User: What surface does this antibody Fv cover on its target, the bacterial ribosomal silencing factor RsfS?

Target: MMQAQALLDLVKGTLLDSKGRDVHVLDVQKLTDITDFMVIVSGTSNVHIRSMTEKLVEAMHKQNLRPMGVEGTDPGDWVLIDCGDVVVHLMRPQTRDFYSLEKLWYSGKASDVLNV

Starting Fv: VH: QVQLVQSGAEVKKPGASVKVSCKASGYLFNYYPISWVRQAPGQGIEWMGWINPLIGDTNYAQKVQGRVTMTTDRSTSTAYMDLRSLRSDDTAVYYCARDNPSFLGNGLSLSAMSVWGQGTTVTVSS VL: DVVMTQSPLSLPVTLGQPASISCRSSQSLVYSEGNNLLNWFQQRPGQSPRRLIYKASNRDSGVPDRFSGSGSGTDFTLKISRVEAEDVGFYYCMQYLQLPYTFGGGTKVEIK

Co-folded model of the target and the binder:
Amino acid sequence: MMQAQALLDLVKGTLLDSKGRDVHVLDVQKLTDITDFMVIVSGTSNVHIRSMTEKLVEAMHKQNLRPMGVEGTDPGDWVLIDCGDVVVHLMRPQTRDFYSLEKLWYSGKASDVLNV
Amino acid sequence: QVQLVQSGAEVKKPGASVKVSCKASGYLFNYYPISWVRQAPGQGIEWMGWINPLIGDTNYAQKVQGRVTMTTDRSTSTAYMDLRSLRSDDTAVYYCARDNPSFLGNGLSLSAMSVWGQGTTVTVSS
Amino acid sequence: DVVMTQSPLSLPVTLGQPASISCRSSQSLVYSEGNNLLNWFQQRPGQSPRRLIYKASNRDSGVPDRFSGSGSGTDFTLKISRVEAEDVGFYYCMQYLQLPYTFGGGTKVEIK
């Protein structure tokens, strides 16, 4: 089993290589025992979000890993990928801004914002 | 296939409690809040509350605050709504419904209540 | 609580003719630029509600294109361009800008 930090690094690297925008990482270990990290990334279109999703699944397969689930590919403006210790949210910028997810998680006392 | 399957009909006396189950399948249960609503005979729809399985947070409508407890069992992908101190005006069909993913307990969602259970009839009579 | 008012309460229509249902909220449902947090639901006789429209104007997957939602702020409309027999039932609007979620009183659509 890959360690949570190594999985996080794989996810971040793949999203950056796929031209994901504004990658933010939230440490949610104090809020839930379901996962360790949530990664939020913006895509420029539904097609871009689907492409990043496919590339992340492919990168995991190369490490003999499989996501536990992928949700939201139709219509594709918000996709959730459960990678186990890391959960990825791929969102259109307007959807992401609407929820203000990073700010709400910050007030929950668990976050790690990475400059990517 | 996304499905929510609820427990069967219940007949209760005033003062009793009822616990309705809502078993989810076909999606990642832990990441989607569940709302509970009810519809009295010949009446409109009333929201009772919701629960976020991810963080265990709940939010209850004021009318039922203090009488309702919403829980989940993540191992069976099942949500529960327990309503206590039943009265005759609690007679209704109770529904569970799935929201879009939410990280927080504030209930804010772009597309609330996307998939509904089949309903559970609860009759409270003396 | 946000009060949702629907009209008409009963809407008899002729098959193949248009139908229009109004929903008014006691306060604006605009959250941010162009996002109105209002859903429309259909409840056929003996069935659970089914979501038709989210964010005032977005049809759910599998909903026929004869259904359309419009409006902003406090005034919203659900239109059925050509009513079919299967469209009989109750229609409800719901706001989800703030908790508690609140529903309109419903509109019964029936064939005359």

Expert: It covers a largely hydrophobic strand surface, nearby loops and a helical stretch, with acidic residues at the edge. All structures and binding effects here come from prediction rather than measurement. HC and LC mark the antibody's heavy and light chains, each numbered sequentially; unmarked residues are the target's. Each mutant is compared with the baseline, the best design so far.

User: What happens with glycine in place of both HC Ile55, which touches Trp105, and HC Phe103, which touches Met38, His89 and Leu101?

Expert: The result is a large predicted loss, with no reliable placement of the antibody. Removing both side chains probably costs hydrophobic contact and loosens the loops.

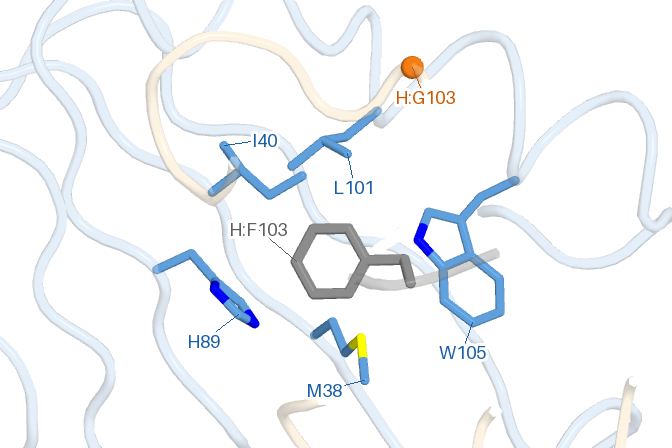
Glycine in place of HC Phe103, overlaid on the baseline pose near Met38, His89 and Leu101, with the old side chain gray, the new residue orange and the target blue. The close-ups each come from a single predicted structure, whose polar contacts are dashed; only those that persist from model to model count as bonds in the text.

User: HC Tyr31 lies against Ile34, Leu80, Asp82 and Val87. What about histidine in its place?

Expert: Predicted binding hardly changes. Histidine keeps Leu80 and Val87 and hydrogen-bonds to Asp82, perhaps offsetting the missing Ile34 contact.

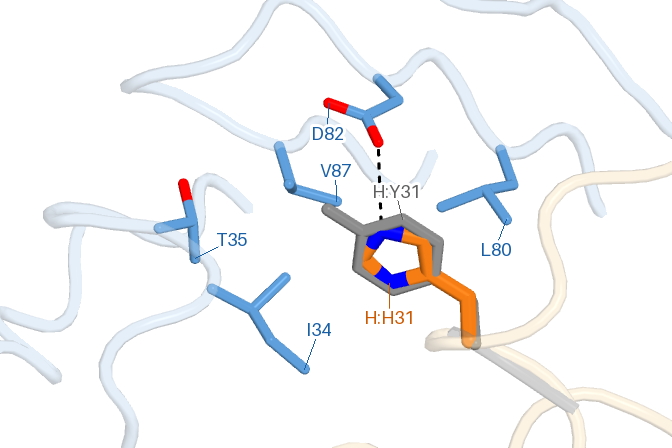
Histidine in place of HC Tyr31, near Leu80, Asp82 and Val87.

User: And phenylalanine in place of HC Leu54, which touches Ile34, Met38 and Trp105 and makes a backbone hydrogen bond to Thr32?

Expert: That gives a predicted gain and becomes the baseline. The bond persists, and the ring rests on Thr32, Ile34 and Thr35, suggesting that a broad side chain suits this loop. HC Leu110 loses its backbone bond to Tyr99.

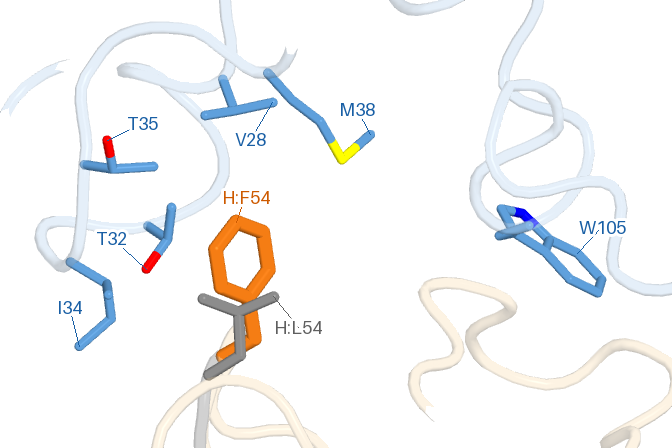
Phenylalanine in place of HC Leu54, near Thr32, Ile34 and Thr35.

User: HC Tyr32 hydrogen-bonds to Glu71, while HC Pro53 has no consistent contact. What of phenylalanine in place of the tyrosine and glycine in place of the proline?

Expert: They bring a predicted loss. Phenylalanine touches Glu71 and Thr73 but has no hydroxyl to bond with, and glycine grazes Ile34. The missing bond or a floppier loop may outweigh a new salt bridge from HC Arg98 to Glu71.

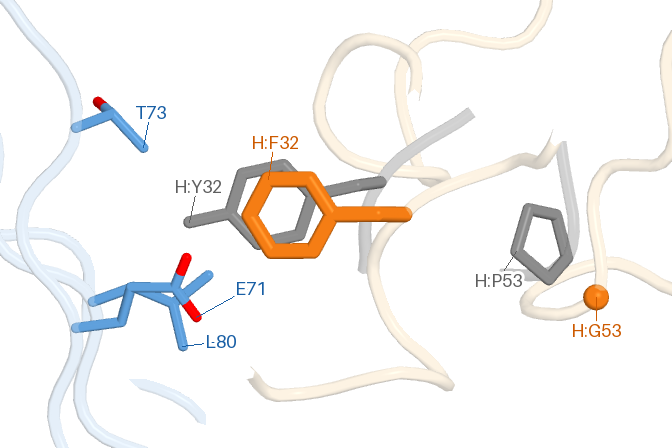
Phenylalanine in place of HC Tyr32 and glycine in place of HC Pro53, with Glu71 and Thr73.

User: How about leucine in place of HC Phe103, now on Met38 and Leu101, with tyrosine in place of LC Asn35, on Phe98?

Expert: A predicted gain makes this mutant the baseline. The antibody shifts, and leucine meets Met38, Trp78, His89 and Tyr99. Tyrosine lies against Phe98 and hydrogen-bonds to Gln94 and the Thr95 backbone, while HC Phe54 reaches Met38. Either mutation could be improving the fit.

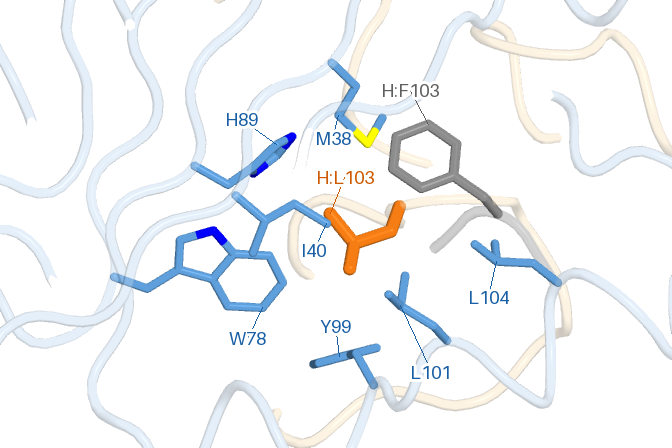
Leucine in place of HC Phe103, near Met38, Trp78, His89 and Tyr99.

User: LC Tyr31 rests on Phe98, which LC Leu37 only brushes. What do arginine in place of the tyrosine and isoleucine in place of the leucine do?

Expert: They leave predicted binding about level. In a shifted pose both touch Phe98, and arginine bonds to its backbone. HC Leu108 and HC Leu110 leave that ring, possibly cancelling the benefit of new hydrogen bonds here and elsewhere.

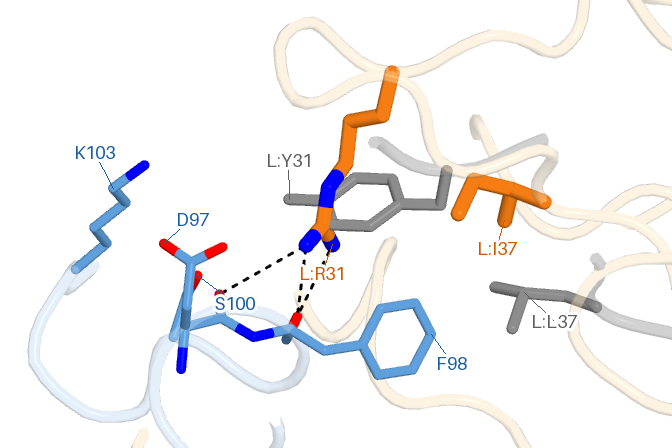
Arginine in place of LC Tyr31 and isoleucine in place of LC Leu37, near Phe98.

User: What about phenylalanine in place of HC Leu108, another neighbor of Phe98?

Expert: There is no clear predicted change. The new ring meets the target's Leu104 instead, apparently trading one hydrophobic contact for another.

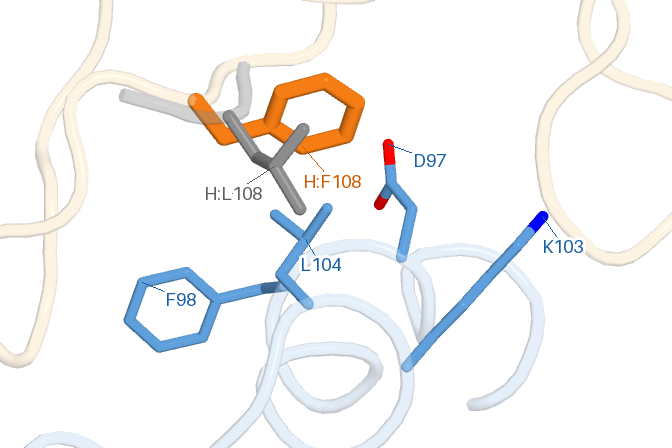
Phenylalanine in place of HC Leu108, near the target's Phe98 and Leu104.

User: And tryptophan in place of HC Tyr27, which skims Glu71, plus methionine in place of HC Ile55, now against Leu31?

Expert: The prediction stays much the same. Each replacement repeats its predecessor's contact, so the extra size seems to add little. HC Leu108 slips off Phe98.

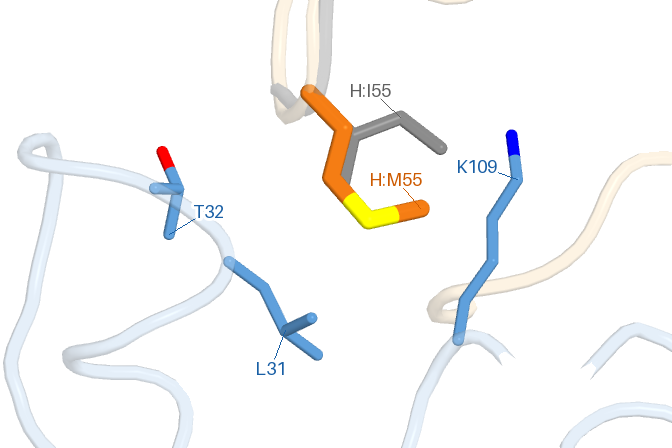
Methionine in place of HC Ile55, near the target's Leu31.

User: HC Leu28 touches Gly69 and Glu71, bonding to the latter through backbone, and HC Asp57 forms a salt bridge with Lys109. What about phenylalanine in place of the leucine and glutamate in place of the aspartate?

Expert: A large predicted loss follows, and the model finds no dependable pose. The ring may crowd the strand, or the longer acid may misalign the bridge; this mutant cannot separate the two.

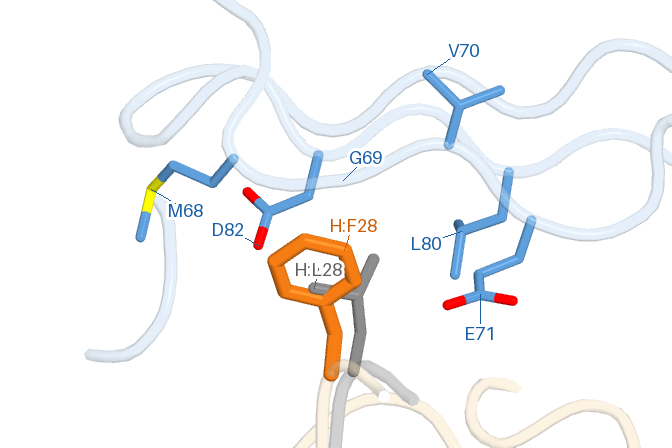
Phenylalanine in place of HC Leu28, near Gly69 and Glu71.

User: What about phenylalanine in place of HC Leu104, which touches only the target's own Leu104, with lysine in place of LC Tyr31, on Phe98?

Expert: The pair yields a predicted gain and is carried forward. Phenylalanine spans the target's Leu26, Leu31, Met38 and Leu104, while lysine stays on Phe98. Filling that hydrophobic patch is a plausible cause, though lysine may contribute.

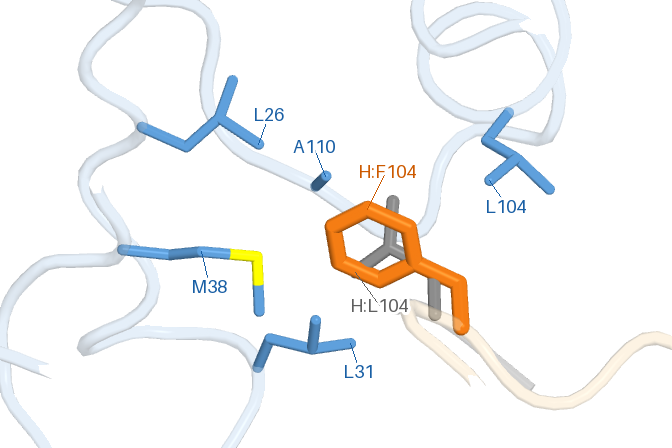
Phenylalanine in place of HC Leu104, near the target's Leu26, Leu31, Met38 and Leu104.

User: Suppose valine goes in place of HC Tyr27, which skims Glu71, and threonine in place of HC Leu103, which meets Met38, Trp78 and His89?

Expert: The predicted loss is large, with no trustworthy pose. Threonine may be too short and polar for that site, and valine may support its own loop poorly.

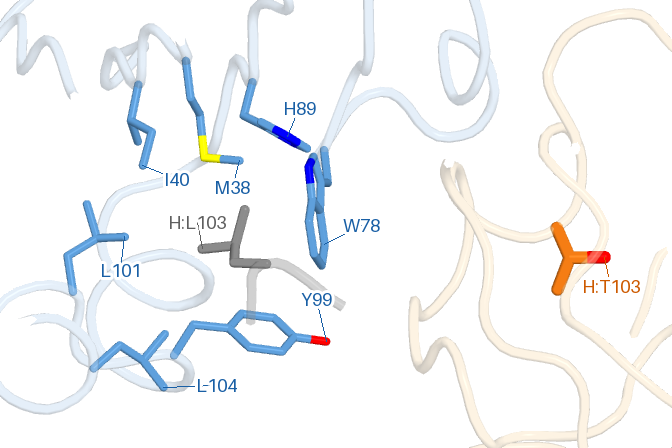
Threonine in place of HC Leu103, overlaid on the baseline pose near Met38, Trp78 and His89.

User: And leucine back in place of HC Phe104, on that hydrophobic patch, with isoleucine in place of HC Leu108, on Phe98?

Expert: This is a predicted loss. Leucine reaches only the target's Leu104, and isoleucine makes no lasting contact. Both probably leave hydrophobic surface less covered.

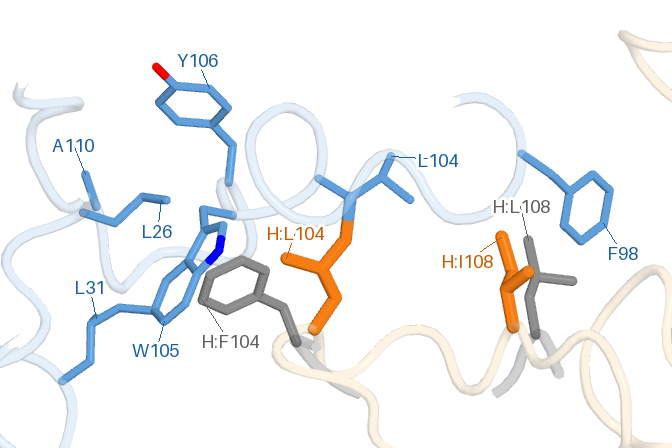
Leucine in place of HC Phe104 and isoleucine in place of HC Leu108, near the target's Leu26, Leu31, Phe98 and Leu104.

User: HC Leu28 now touches Gly69, Glu71 and Asp82. How does tyrosine in its place fare?

Expert: It causes a large predicted loss. Tyrosine keeps the backbone bond to Glu71 and adds a bond to the Met68 backbone, but leaves Asp82, while HC Leu108 leaves Phe98. As with phenylalanine here, a ring may be too bulky, though the contacts alone don't explain so steep a drop.

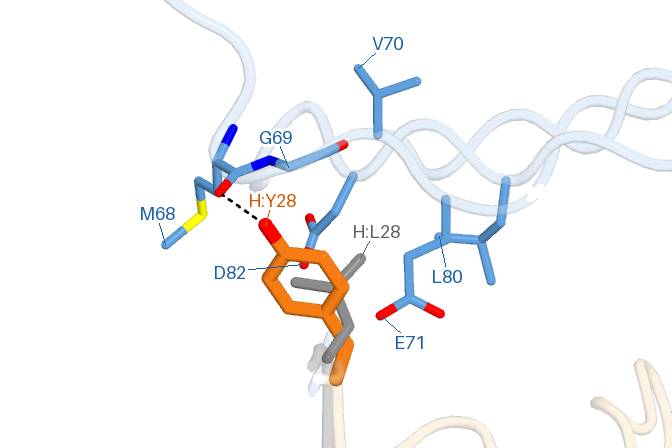
Tyrosine in place of HC Leu28, near Met68, Gly69, Glu71 and Asp82.

User: What about histidine in place of HC Tyr32, bonded to Glu71, and arginine in place of LC Lys31, on Phe98?

Expert: Neither gain nor loss is evident in the prediction. Histidine preserves the hydrogen bond and arginine the Phe98 contact, so both seem adequate substitutes. HC Phe104 also reaches Tyr106.

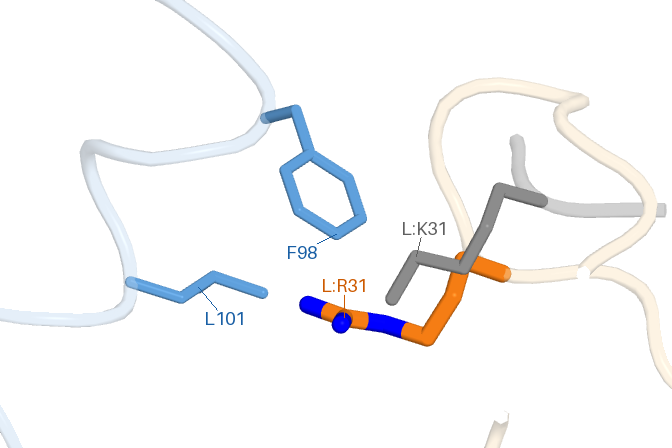
Arginine in place of LC Lys31, near Phe98.

User: And glutamate in place of HC Asp57, the partner of Lys109, with threonine in place of LC Tyr35, on Phe98?

Expert: Together they give a predicted loss. Glutamate touches Lys109 without forming the salt bridge, and threonine has no stable contact. Either change could be responsible.

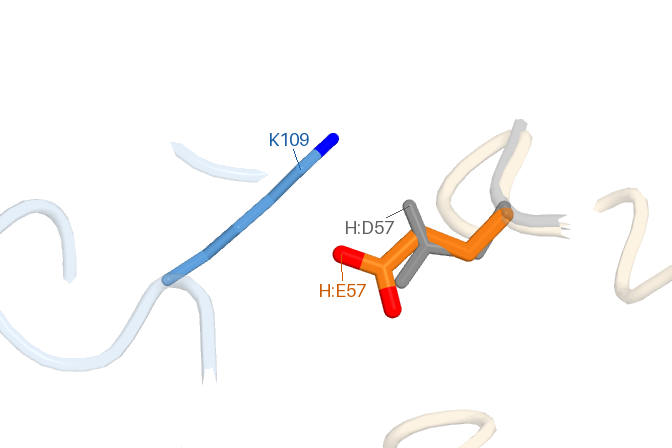
Glutamate in place of HC Asp57, near Lys109.

User: What about only glutamine in place of LC Tyr35, that same neighbor of Phe98?

Expert: Again a loss is predicted. Glutamine leaves Phe98 and just brushes Gln94. New backbone bonds from HC Leu108 and HC Ser109 to Tyr99 don't compensate, suggesting that the tyrosine ring matters.

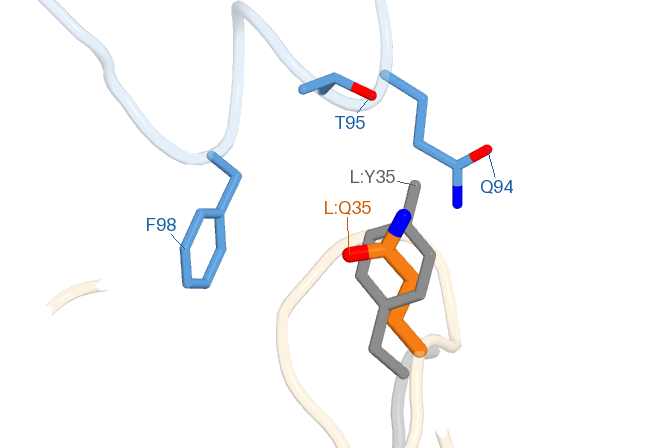
Glutamine in place of LC Tyr35, near Gln94 and Phe98.

User: HC Leu110 touches Thr95, Phe98 and Tyr99, with its backbone bond to Tyr99 restored. What about tryptophan in its place?

Expert: Predicted binding holds steady. Tryptophan keeps that bond, touches Trp78, Thr95 and Phe98, and hydrogen-bonds to Asp77. The contacts don't explain why this brings no benefit.

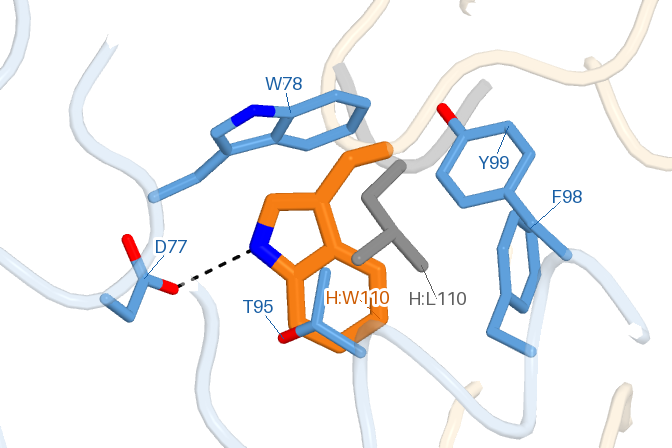
Tryptophan in place of HC Leu110, near Asp77, Trp78, Thr95, Phe98 and Tyr99.

User: Which design is best overall?

Expert: The one carrying HC Phe54, HC Leu103, HC Phe104, LC Lys31 and LC Tyr35. It shows a large predicted gain over the start, with moderate confidence in the modelled interface.

Final Fv: VH: QVQLVQSGAEVKKPGASVKVSCKASGYLFNYYPISWVRQAPGQGIEWMGWINPFIGDTNYAQKVQGRVTMTTDRSTSTAYMDLRSLRSDDTAVYYCARDNPSLFGNGLSLSAMSVWGQGTTVTVSS VL: DVVMTQSPLSLPVTLGQPASISCRSSQSLVKSEGYNLLNWFQQRPGQSPRRLIYKASNRDSGVPDRFSGSGSGTDFTLKISRVEAEDVGFYYCMQYLQLPYTFGGGTKVEIK

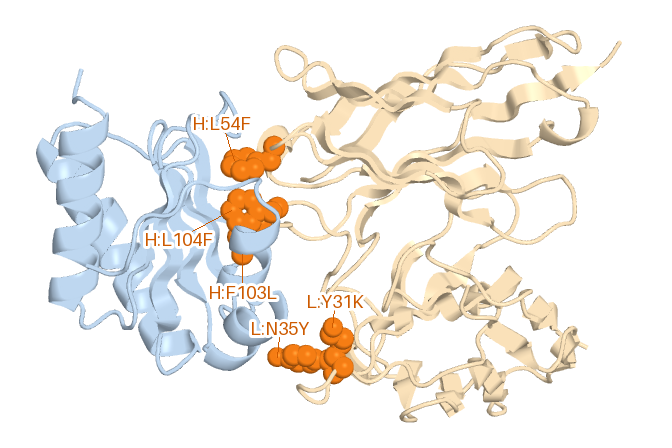
The final complex, with the target pale blue, the antibody pale orange and mutated side chains as orange spheres.

User: So what does this target want from a binder?

Expert: The predictions favor hydrophobic side chains sized to each site: phenylalanine at HC 54 against the Thr32 to Thr35 loop, leucine at HC 28 beside Gly69 and Glu71, and tyrosine at LC 35 against Phe98. Leucine at HC 103 and phenylalanine at HC 104 cover the surface around Met38, although their support comes from paired mutations.

At the edge, the predictions lean toward a hydrogen-bond donor at HC 32 for Glu71 and aspartate at HC 57 for Lys109, also on paired evidence. HC 31, HC 110 and LC 31 tolerate the alternatives tried. The predictions argue against rings at HC 28, small residues at HC 103, and non-aromatic polar ones at LC 35, and an added hydrogen bond is no assurance of a gain.